Mutational analysis of an antibody Fv designed against a PqqD family protein

The target is a PqqD family protein from Neptunomonas, or possibly one domain of it.

Target sequence: MKHYQTAIKLDDFLVAEFDYSVILHHVFSDKVLLVSSSVLSALQKLEQNVLYSVDQLTSLLNDSSDGQVDAVIKTMISEGLLK

Starting Fv: VH: EVQLVQSGAEVKKPGASVKVSCKASGYTITKHNMYWVRQAPGQGLEWIGEIIALLDETNFNEKFKSRATLTVDTSTSTAYLELSSLRSEDTAVYYCARDGPNTYWGQGTLVTVSS VL: DIQMTQSPSSLSASVGDRVTITCKASQNINNLLAWFQQKPGKAPKGLIYSATSLQSGVPSRFSGSGSGTDFTLTISSLQPEDFATYYCQQIYGEEGTFGQGTKVEIK

Structure prediction before any mutation:
Amino acid sequence: MKHYQTAIKLDDFLVAEFDYSVILHHVFSDKVLLVSSSVLSALQKLEQNVLYSVDQLTSLLNDSSDGQVDAVIKTMISEGLLK
Amino acid sequence: EVQLVQSGAEVKKPGASVKVSCKASGYTITKHNMYWVRQAPGQGLEWIGEIIALLDETNFNEKFKSRATLTVDTSTSTAYLELSSLRSEDTAVYYCARDGPNTYWGQGTLVTVSS
Amino acid sequence: DIQMTQSPSSLSASVGDRVTITCKASQNINNLLAWFQQKPGKAPKGLIYSATSLQSGVPSRFSGSGSGTDFTLTISSLQPEDFATYYCQQIYGEEGTFGQGTKVEIK
Repeated sequence: MKHYQTAIKLDDFLVAEFDYSVILHHVFSDKVLLVSSSVLSALQKLEQNVLYSVDQLTSLLNDSSDGQVDAVIKTMISEGLLK
Repeated sequence: EVQLVQSGAEVKKPGASVKVSCKASGYTITKHNMYWVRQAPGQGLEWIGEIIALLDETNFNEKFKSRATLTVDTSTSTAYLELSSLRSEDTAVYYCARDGPNTYWGQGTLVTVSS
Repeated sequence: DIQMTQSPSSLSASVGDRVTITCKASQNINNLLAWFQQKPGKAPKGLIYSATSLQSGVPSRFSGSGSGTDFTLTISSLQPEDFATYYCQQIYGEEGTFGQGTKVEIK
């Protein structure tokens, strides 16, 4: 049954924060990602090598807006930040 | 309180299709995955597949992959299992179940396939 | 897919007995195993999640142990309401495979 884990080590990224967005620069590959501040906050809550079910992700992210939490999880999957 | 309420029993002929509903209450249906299980008379539990309602994605037991469809209508908080090309060996009680630390089950839906 | 083998297929026991049921996975599933109880004509009921964690409302006489491939459900003192069929389920793989079940009968 479906579980997710972090696909990246956040410590390997340089983080640049702007008004509504964040640039994540992977130090070793030079890959650059543009994500929201909410996505960065979510990545900071996730532990390495831990398997999360969908209910665990939605609970951990603790957002009062179901649509916002859903969008954050979808973005992390589509950007390859969760596997 | 979490509840899963399923549609009533069905009698079908071989080659027909059946669509079983599972209405969820007491939680938001996108916050937990849902899976479907069947149990033939006198037999064990057989996993059919799951739906990740958040992503509109499904995983199936290979046995059912060509004949089963799982959907969720978030506006009615209702999940559906559709099974096509029915055979007599598809006679079973069909259950929906919500994934999570605490698993909740629907009451079951008897589907009888006979000529 | 991941196969789950339960032992025994059935057992007879008396009220007050200690009962153990085992489940063996065909590959490592970490702790991603659940235990269920089912009585005739009823939906299954969750007992244990994550191999060792008791579900809400389940009596403390039920316990789970193991990780990796070998798992055990223990009923420390069998009660009349515990005569049922028990199933394990792995949730590590993409398919949520069940064991074949263990029927616990009154001696």

The site combines the N-terminal loop, Met1 to Tyr4, with a helical surface where Val54, Val69, Ile73 and Ile77 lie among Asp55, Thr58, Asn62, Asp70 and Lys74. Binder residues are marked VH or VL and numbered sequentially along each chain; unmarked residues are the target's. All structures and binding effects are computed, and none has been tested experimentally.

1. Introducing VH K31Y and D99E increases predicted affinity. In CDR-H1, VH Tyr31 gives up the lysine's salt bridges to Asp66 and Asp70, but keeps its backbone hydrogen bond to Asp55 and packs against Thr58 and now Val69, which plausibly suits an aromatic ring. VH Glu99 in CDR-H3 still touches Met1 and remains near the like-charged Asp55. Both mutations are carried forward.

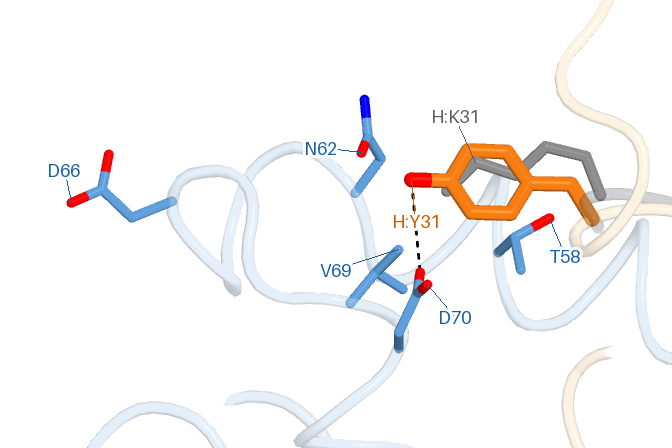
VH K31Y near Thr58, Asp66, Val69 and Asp70, with the old side chain gray, the new one orange and target residues blue. Only one of the repeated predictions is pictured each time, with dashes for its possible hydrogen bonds; the text follows the consensus of the predictions, so the two can differ.

2. When VH H32Y, N33W and I52L are added, predicted affinity falls sharply. The original residues touch Asp55, Val54 and Lys2, but the mutant cannot be placed reliably on the target. Crowding by tryptophan is one possible cause.

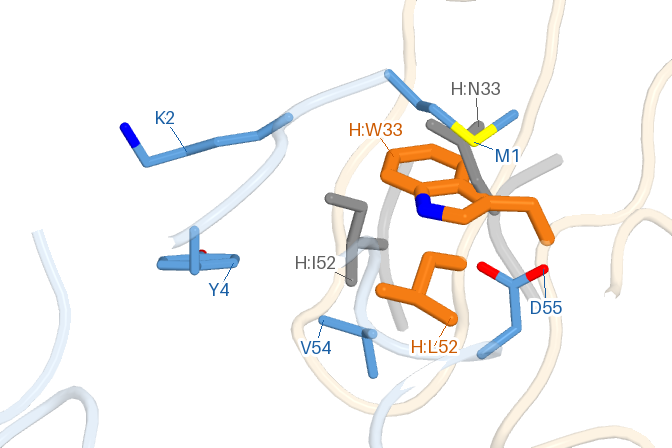
VH N33W and I52L with Met1, Lys2, Val54 and Asp55.

3. Following VH Y31T and L54K with VL L32H, the Fv is expected to bind much less tightly, and no dependable complex emerges. VH Leu54 in CDR-H2 normally rests against Val54, Asp70, Ile73 and Lys74, where a charge may be costly to bury. Threonine also removes the ring beside Val69.

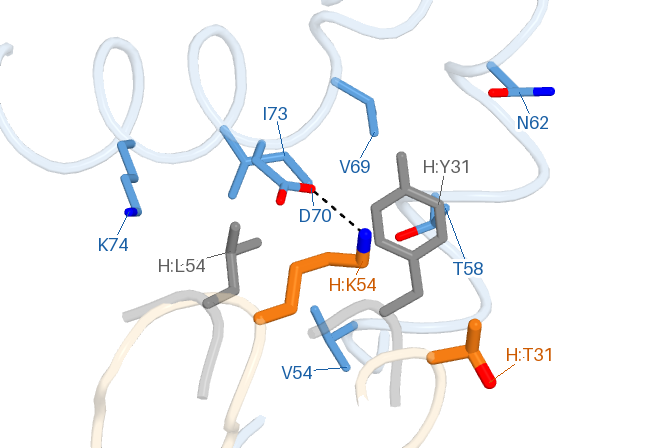
VH L54K and Y31T with Val54, Thr58, Val69, Ile73 and Lys74.

4. According to the prediction, the VH L54D/L55W mutant binds far worse than the best design so far. Its binding mode is uncertain. Aspartate would put a charge near Ile73 and Asp70, while tryptophan may be too bulky for the leucine's place against Tyr4 and Ile77.

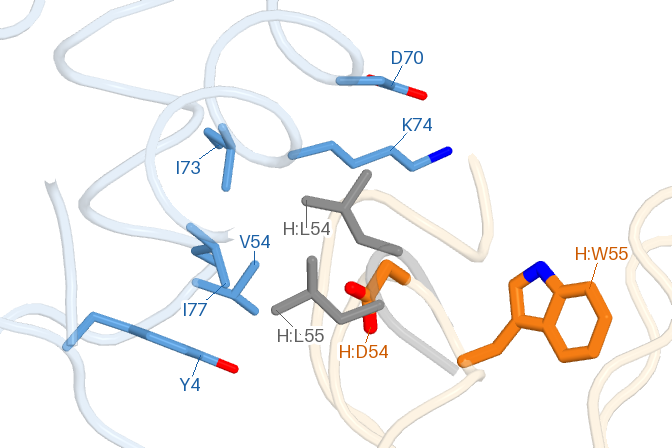
VH L55W and L54D, overlaid on the earlier design's pose, with Tyr4, Asp70, Ile73 and Ile77.

5. If VH H32Y and VL E94D are made, predicted binding stays about the same. VH Tyr32 packs against Asp55 as histidine does, while VL Asp94 in CDR-L3 loses its backbone hydrogen bond to Met1. Neither mutation is kept.

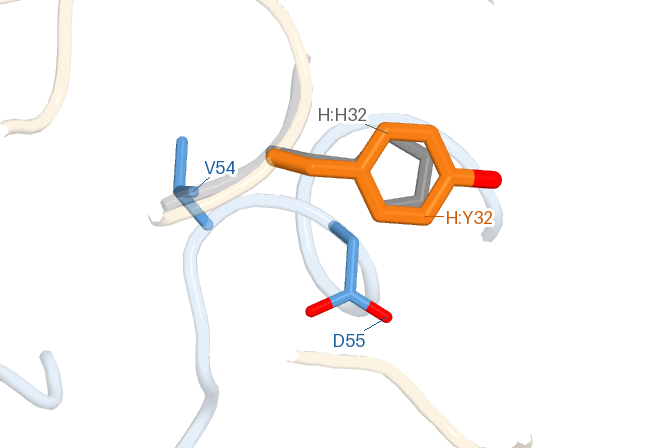
VH H32Y with Val54 and Asp55.

6. Introducing VH N33D and L54V greatly decreases predicted affinity. VH Asp33 packs on Val54, but VH Val54 retains only Asp70 of the leucine's partners, and hydrogen bonds to Met1 and Tyr4 disappear elsewhere. Valine is probably too short to span the hydrophobic patch.

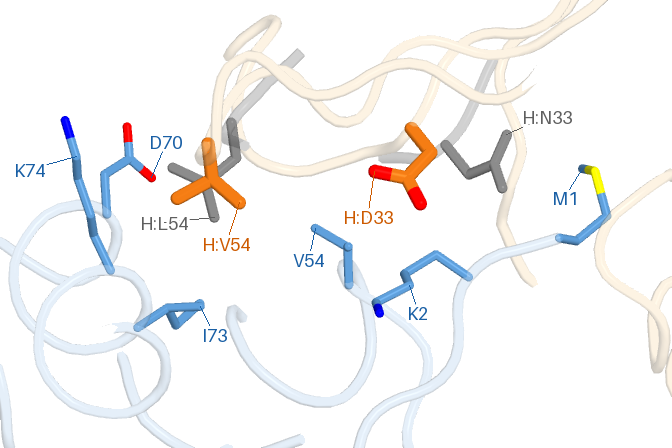
VH L54V and N33D with Val54, Asp70, Ile73 and Lys74.

7. With VH N33G and VL L32I and Y92N, modeled affinity falls. VH Gly33 and VL Ile32 only graze the target, like their predecessors. VL Asn92 gives up the tyrosine's packing against Leu51, apparently with nothing to compensate.

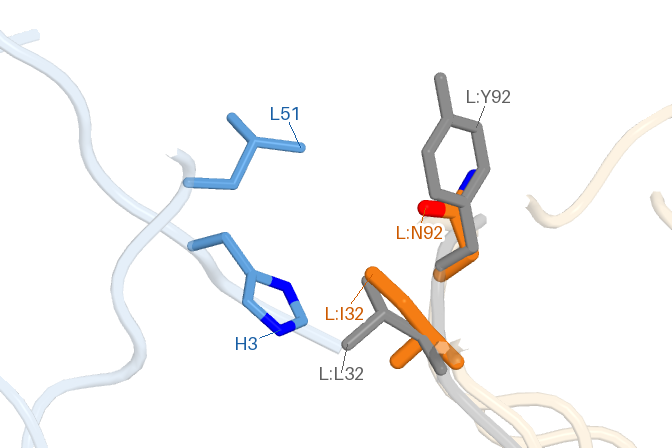
VL Y92N and L32I with His3 and Leu51.

8. Following VH N33E with VL Y92K and G93T, the Fv is predicted to bind more tightly. Unlike the shorter asparagine, VH Glu33 packs against Met1 and hydrogen-bonds to the Lys2 backbone, a bond VH Glu50 now loses. VL Lys92 leaves Leu51, VL Thr93 keeps its backbone bond to Met1, and VL Glu94 gains a salt bridge with Lys2. A better grip on the N-terminus may explain the gain, and all three mutations are retained.

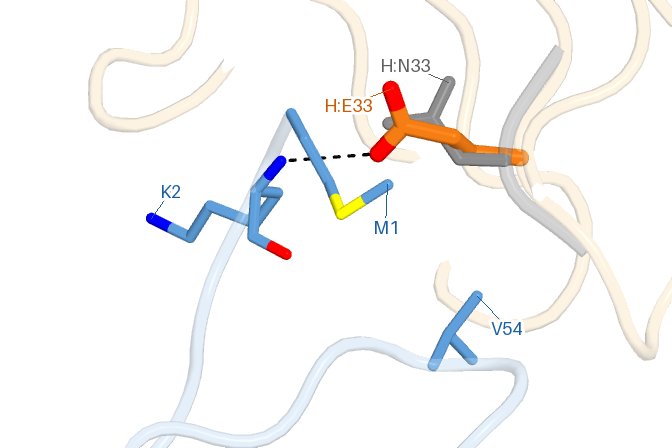
VH N33E with Met1, Lys2 and Val54.

9. The mutant carrying VH H32Y and E50D with VL L32V is computed to bind far worse. VH Tyr32 and VL Val32 preserve the earlier contacts, but VH Asp50 loses even a light touch on Met1 and Lys2. VH Leu54 also slips off Val54 and Ile73, suggesting a disturbance across CDR-H2.

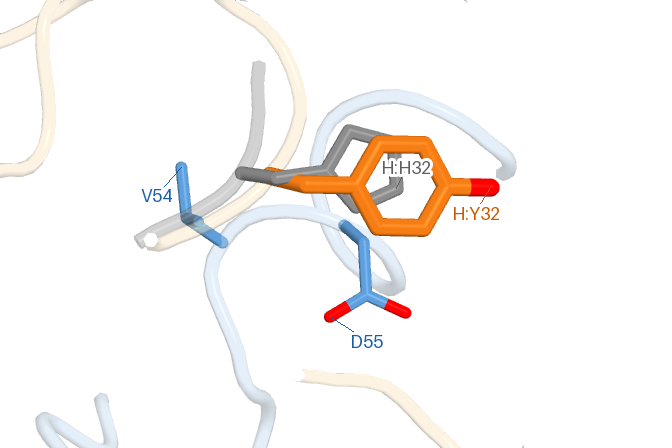
VH H32Y beside Val54 and Asp55.

10. If VH L55V and VL I91L are made, the Fv is expected to bind better. VH Val55 keeps Ile77 while releasing Tyr4 and Lys74, and neighboring VH Asp56 forms a salt bridge with Lys74, perhaps given room by the smaller side chain. VL Leu91 packs against Met1 as isoleucine does. This mutant becomes the best design so far.

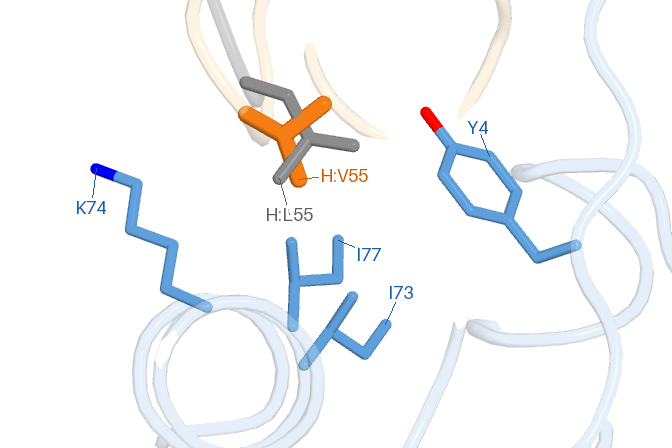
VH L55V with Tyr4, Lys74 and Ile77.

11. Introducing VH E50D and I52L sharply lowers predicted affinity and leaves the complex poorly defined. VH Ile52 normally lies against Lys2 and Val54, linking the two parts of the site, so its branching may matter. Both mutations appear in earlier large losses, but neither is tested alone.

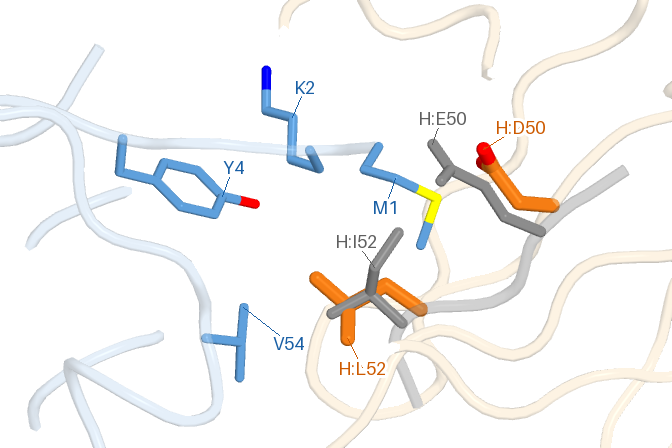
VH I52L and E50D with Met1, Lys2 and Val54.

12. When VH Y31K and H32Y are combined with VL L91I, predicted affinity falls. VH Lys31 regains a salt bridge with Asp70 but loses Val69 and the backbone bond to Asp55, and the VH Asp56 bridge to Lys74 breaks. The other two positions keep their partners. Packing at VH 31 seems more valuable than charge pairing.

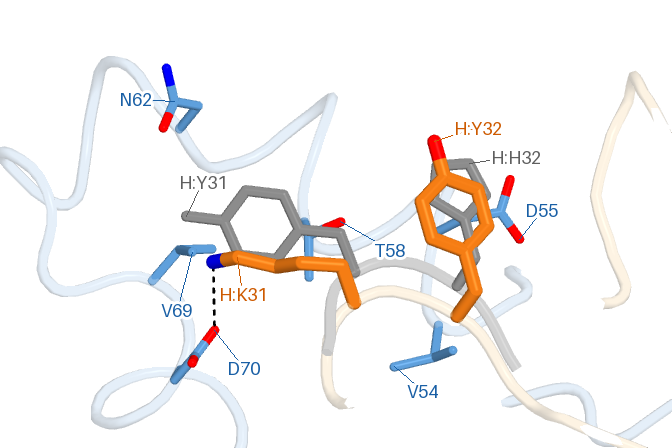
VH Y31K and H32Y with Asp55, Thr58, Val69 and Asp70.

13. Following VH E99K and VL L91D, the Fv is predicted to bind about as tightly as the best design so far. Both new residues still pack against Met1 despite their altered charge. New hydrogen bonds to Met1, Asn62 and Asp70 may offset losses that include contacts with Lys74 and Ile77. The mutations are not adopted.

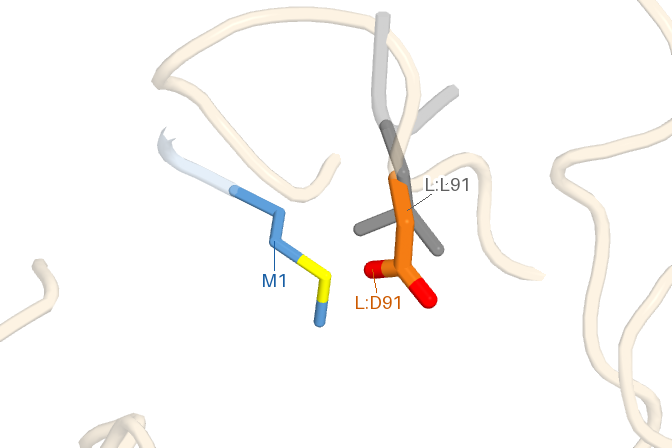
VL L91D with Met1.

14. According to the prediction, the VL L91G/T93G mutant binds worse. VL Gly93 keeps the backbone bond to Met1, but VL Gly91 scarcely reaches that residue and VL Glu94 loses its salt bridge with Lys2. The glycines may make CDR-L3 too flexible.

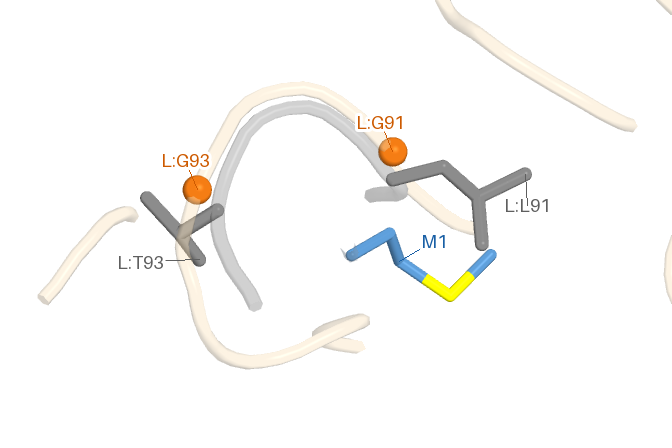
VL L91G and T93G with Met1.

15. If VH V55I is made with VL K92Q and E94M, modeled binding weakens. VH Ile55 adds Tyr4 to its contact with Ile77, and VL Gln92 remains peripheral. VL Met94 still packs against Lys2 but cannot pair with its charge, a likely contributor to the loss.

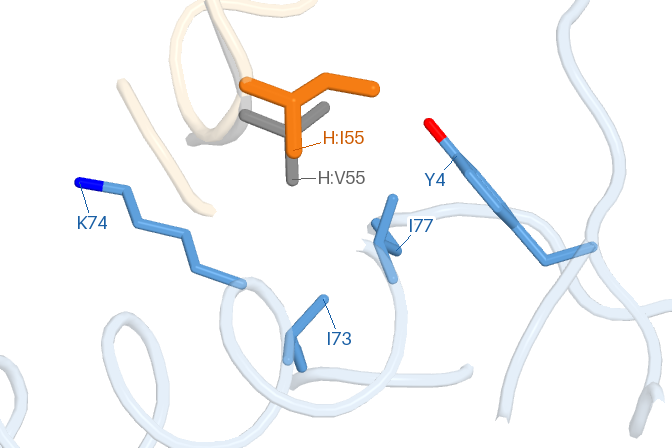
VH V55I with Tyr4, Lys74 and Ile77.

16. Introducing VH E33A, L54F and P101R greatly decreases predicted affinity. VH Phe54 keeps the leucine's partners, and VH Arg101 gains a salt bridge with Asp55 and a hydrogen bond to Ser59. However, VH Ala33 relinquishes Met1 and Lys2, while VH Tyr31 loses its backbone bond to Asp55. These losses apparently outweigh the new polar contacts.

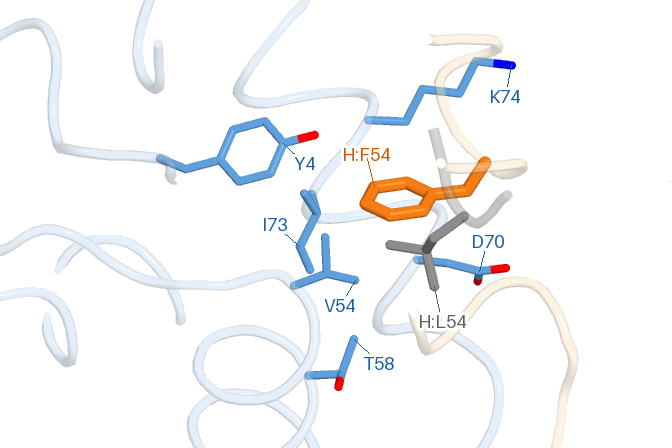
VH L54F with Val54, Asp70 and Ile73.

17. With VH E99D and VL T93Y, predicted affinity falls. VH Asp99 still packs against Met1 and VL Tyr93 keeps its backbone bond there, so the contacts offer no explanation.

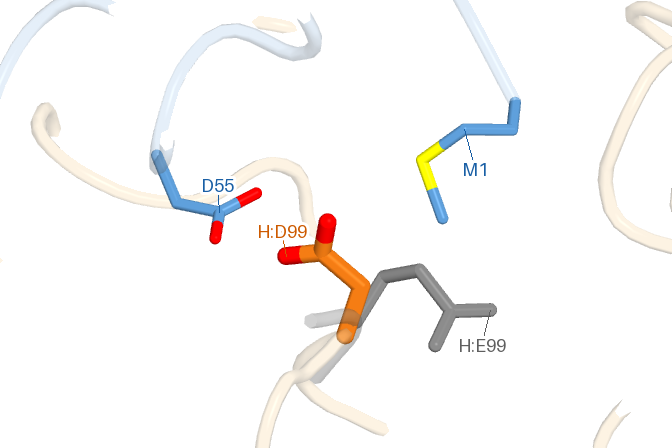
VH E99D with Met1 and Asp55.

18. Following VH T28D, Y31K and H32Y, the Fv is expected to bind less tightly. VH 28 has no stable target contact as either residue, and VH Tyr32 stays against Asp55. VH Lys31 keeps only Thr58, losing Val69 and the bond to Asp55, which again points to the value of tyrosine here.

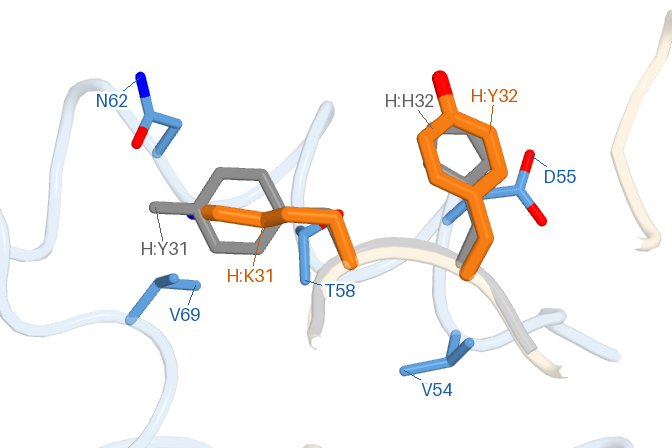
VH Y31K and H32Y with Asp55, Thr58 and Val69.

The best design overall is mutant 10, which carries VH K31Y, N33E, L55V and D99E with VL I91L, Y92K and G93T. It is predicted to bind far better than the starting Fv, through a confidently modeled interface.

Final Fv: VH: EVQLVQSGAEVKKPGASVKVSCKASGYTITYHEMYWVRQAPGQGLEWIGEIIALVDETNFNEKFKSRATLTVDTSTSTAYLELSSLRSEDTAVYYCAREGPNTYWGQGTLVTVSS VL: DIQMTQSPSSLSASVGDRVTITCKASQNINNLLAWFQQKPGKAPKGLIYSATSLQSGVPSRFSGSGSGTDFTLTISSLQPEDFATYYCQQLKTEEGTFGQGTKVEIK

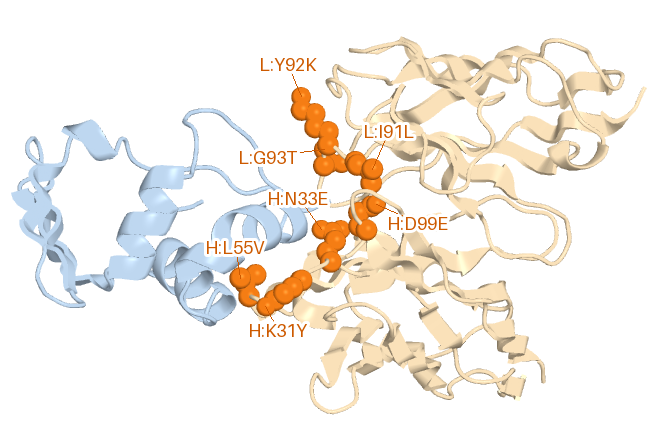
The final complex, with the target pale blue, the binder pale orange and side chains that differ from the start as orange spheres.

The predictions favor a binder that holds both the N-terminus and the helical surface, although mutations made in groups leave individual contributions inferred. At the N-terminus, they favor glutamate at VH 33 to reach Met1 and the Lys2 backbone, acidic partners for Lys2 at VH 57 and VL 94, and backbone hydrogen bonds from VL 93 and 94 to Met1. VH 99 and VL 91 also pack against Met1, but tolerate a joint change of charge.

On the helices, the predictions favor tyrosine at VH 31 against Thr58 and Val69, isoleucine at VH 52 and leucine at VH 54 over the patch around Val54, and a compact valine at VH 55 against Ile77, beside the VH Asp56 bridge to Lys74. Every mutant that replaces VH Leu54, VH Ile52 or VH Glu50 shows a large predicted loss, so these residues are best preserved. Also disfavored are lysine at VH 31, paired glycines at VL 91 and 93, and changes that break the VL Glu94 salt bridge with Lys2.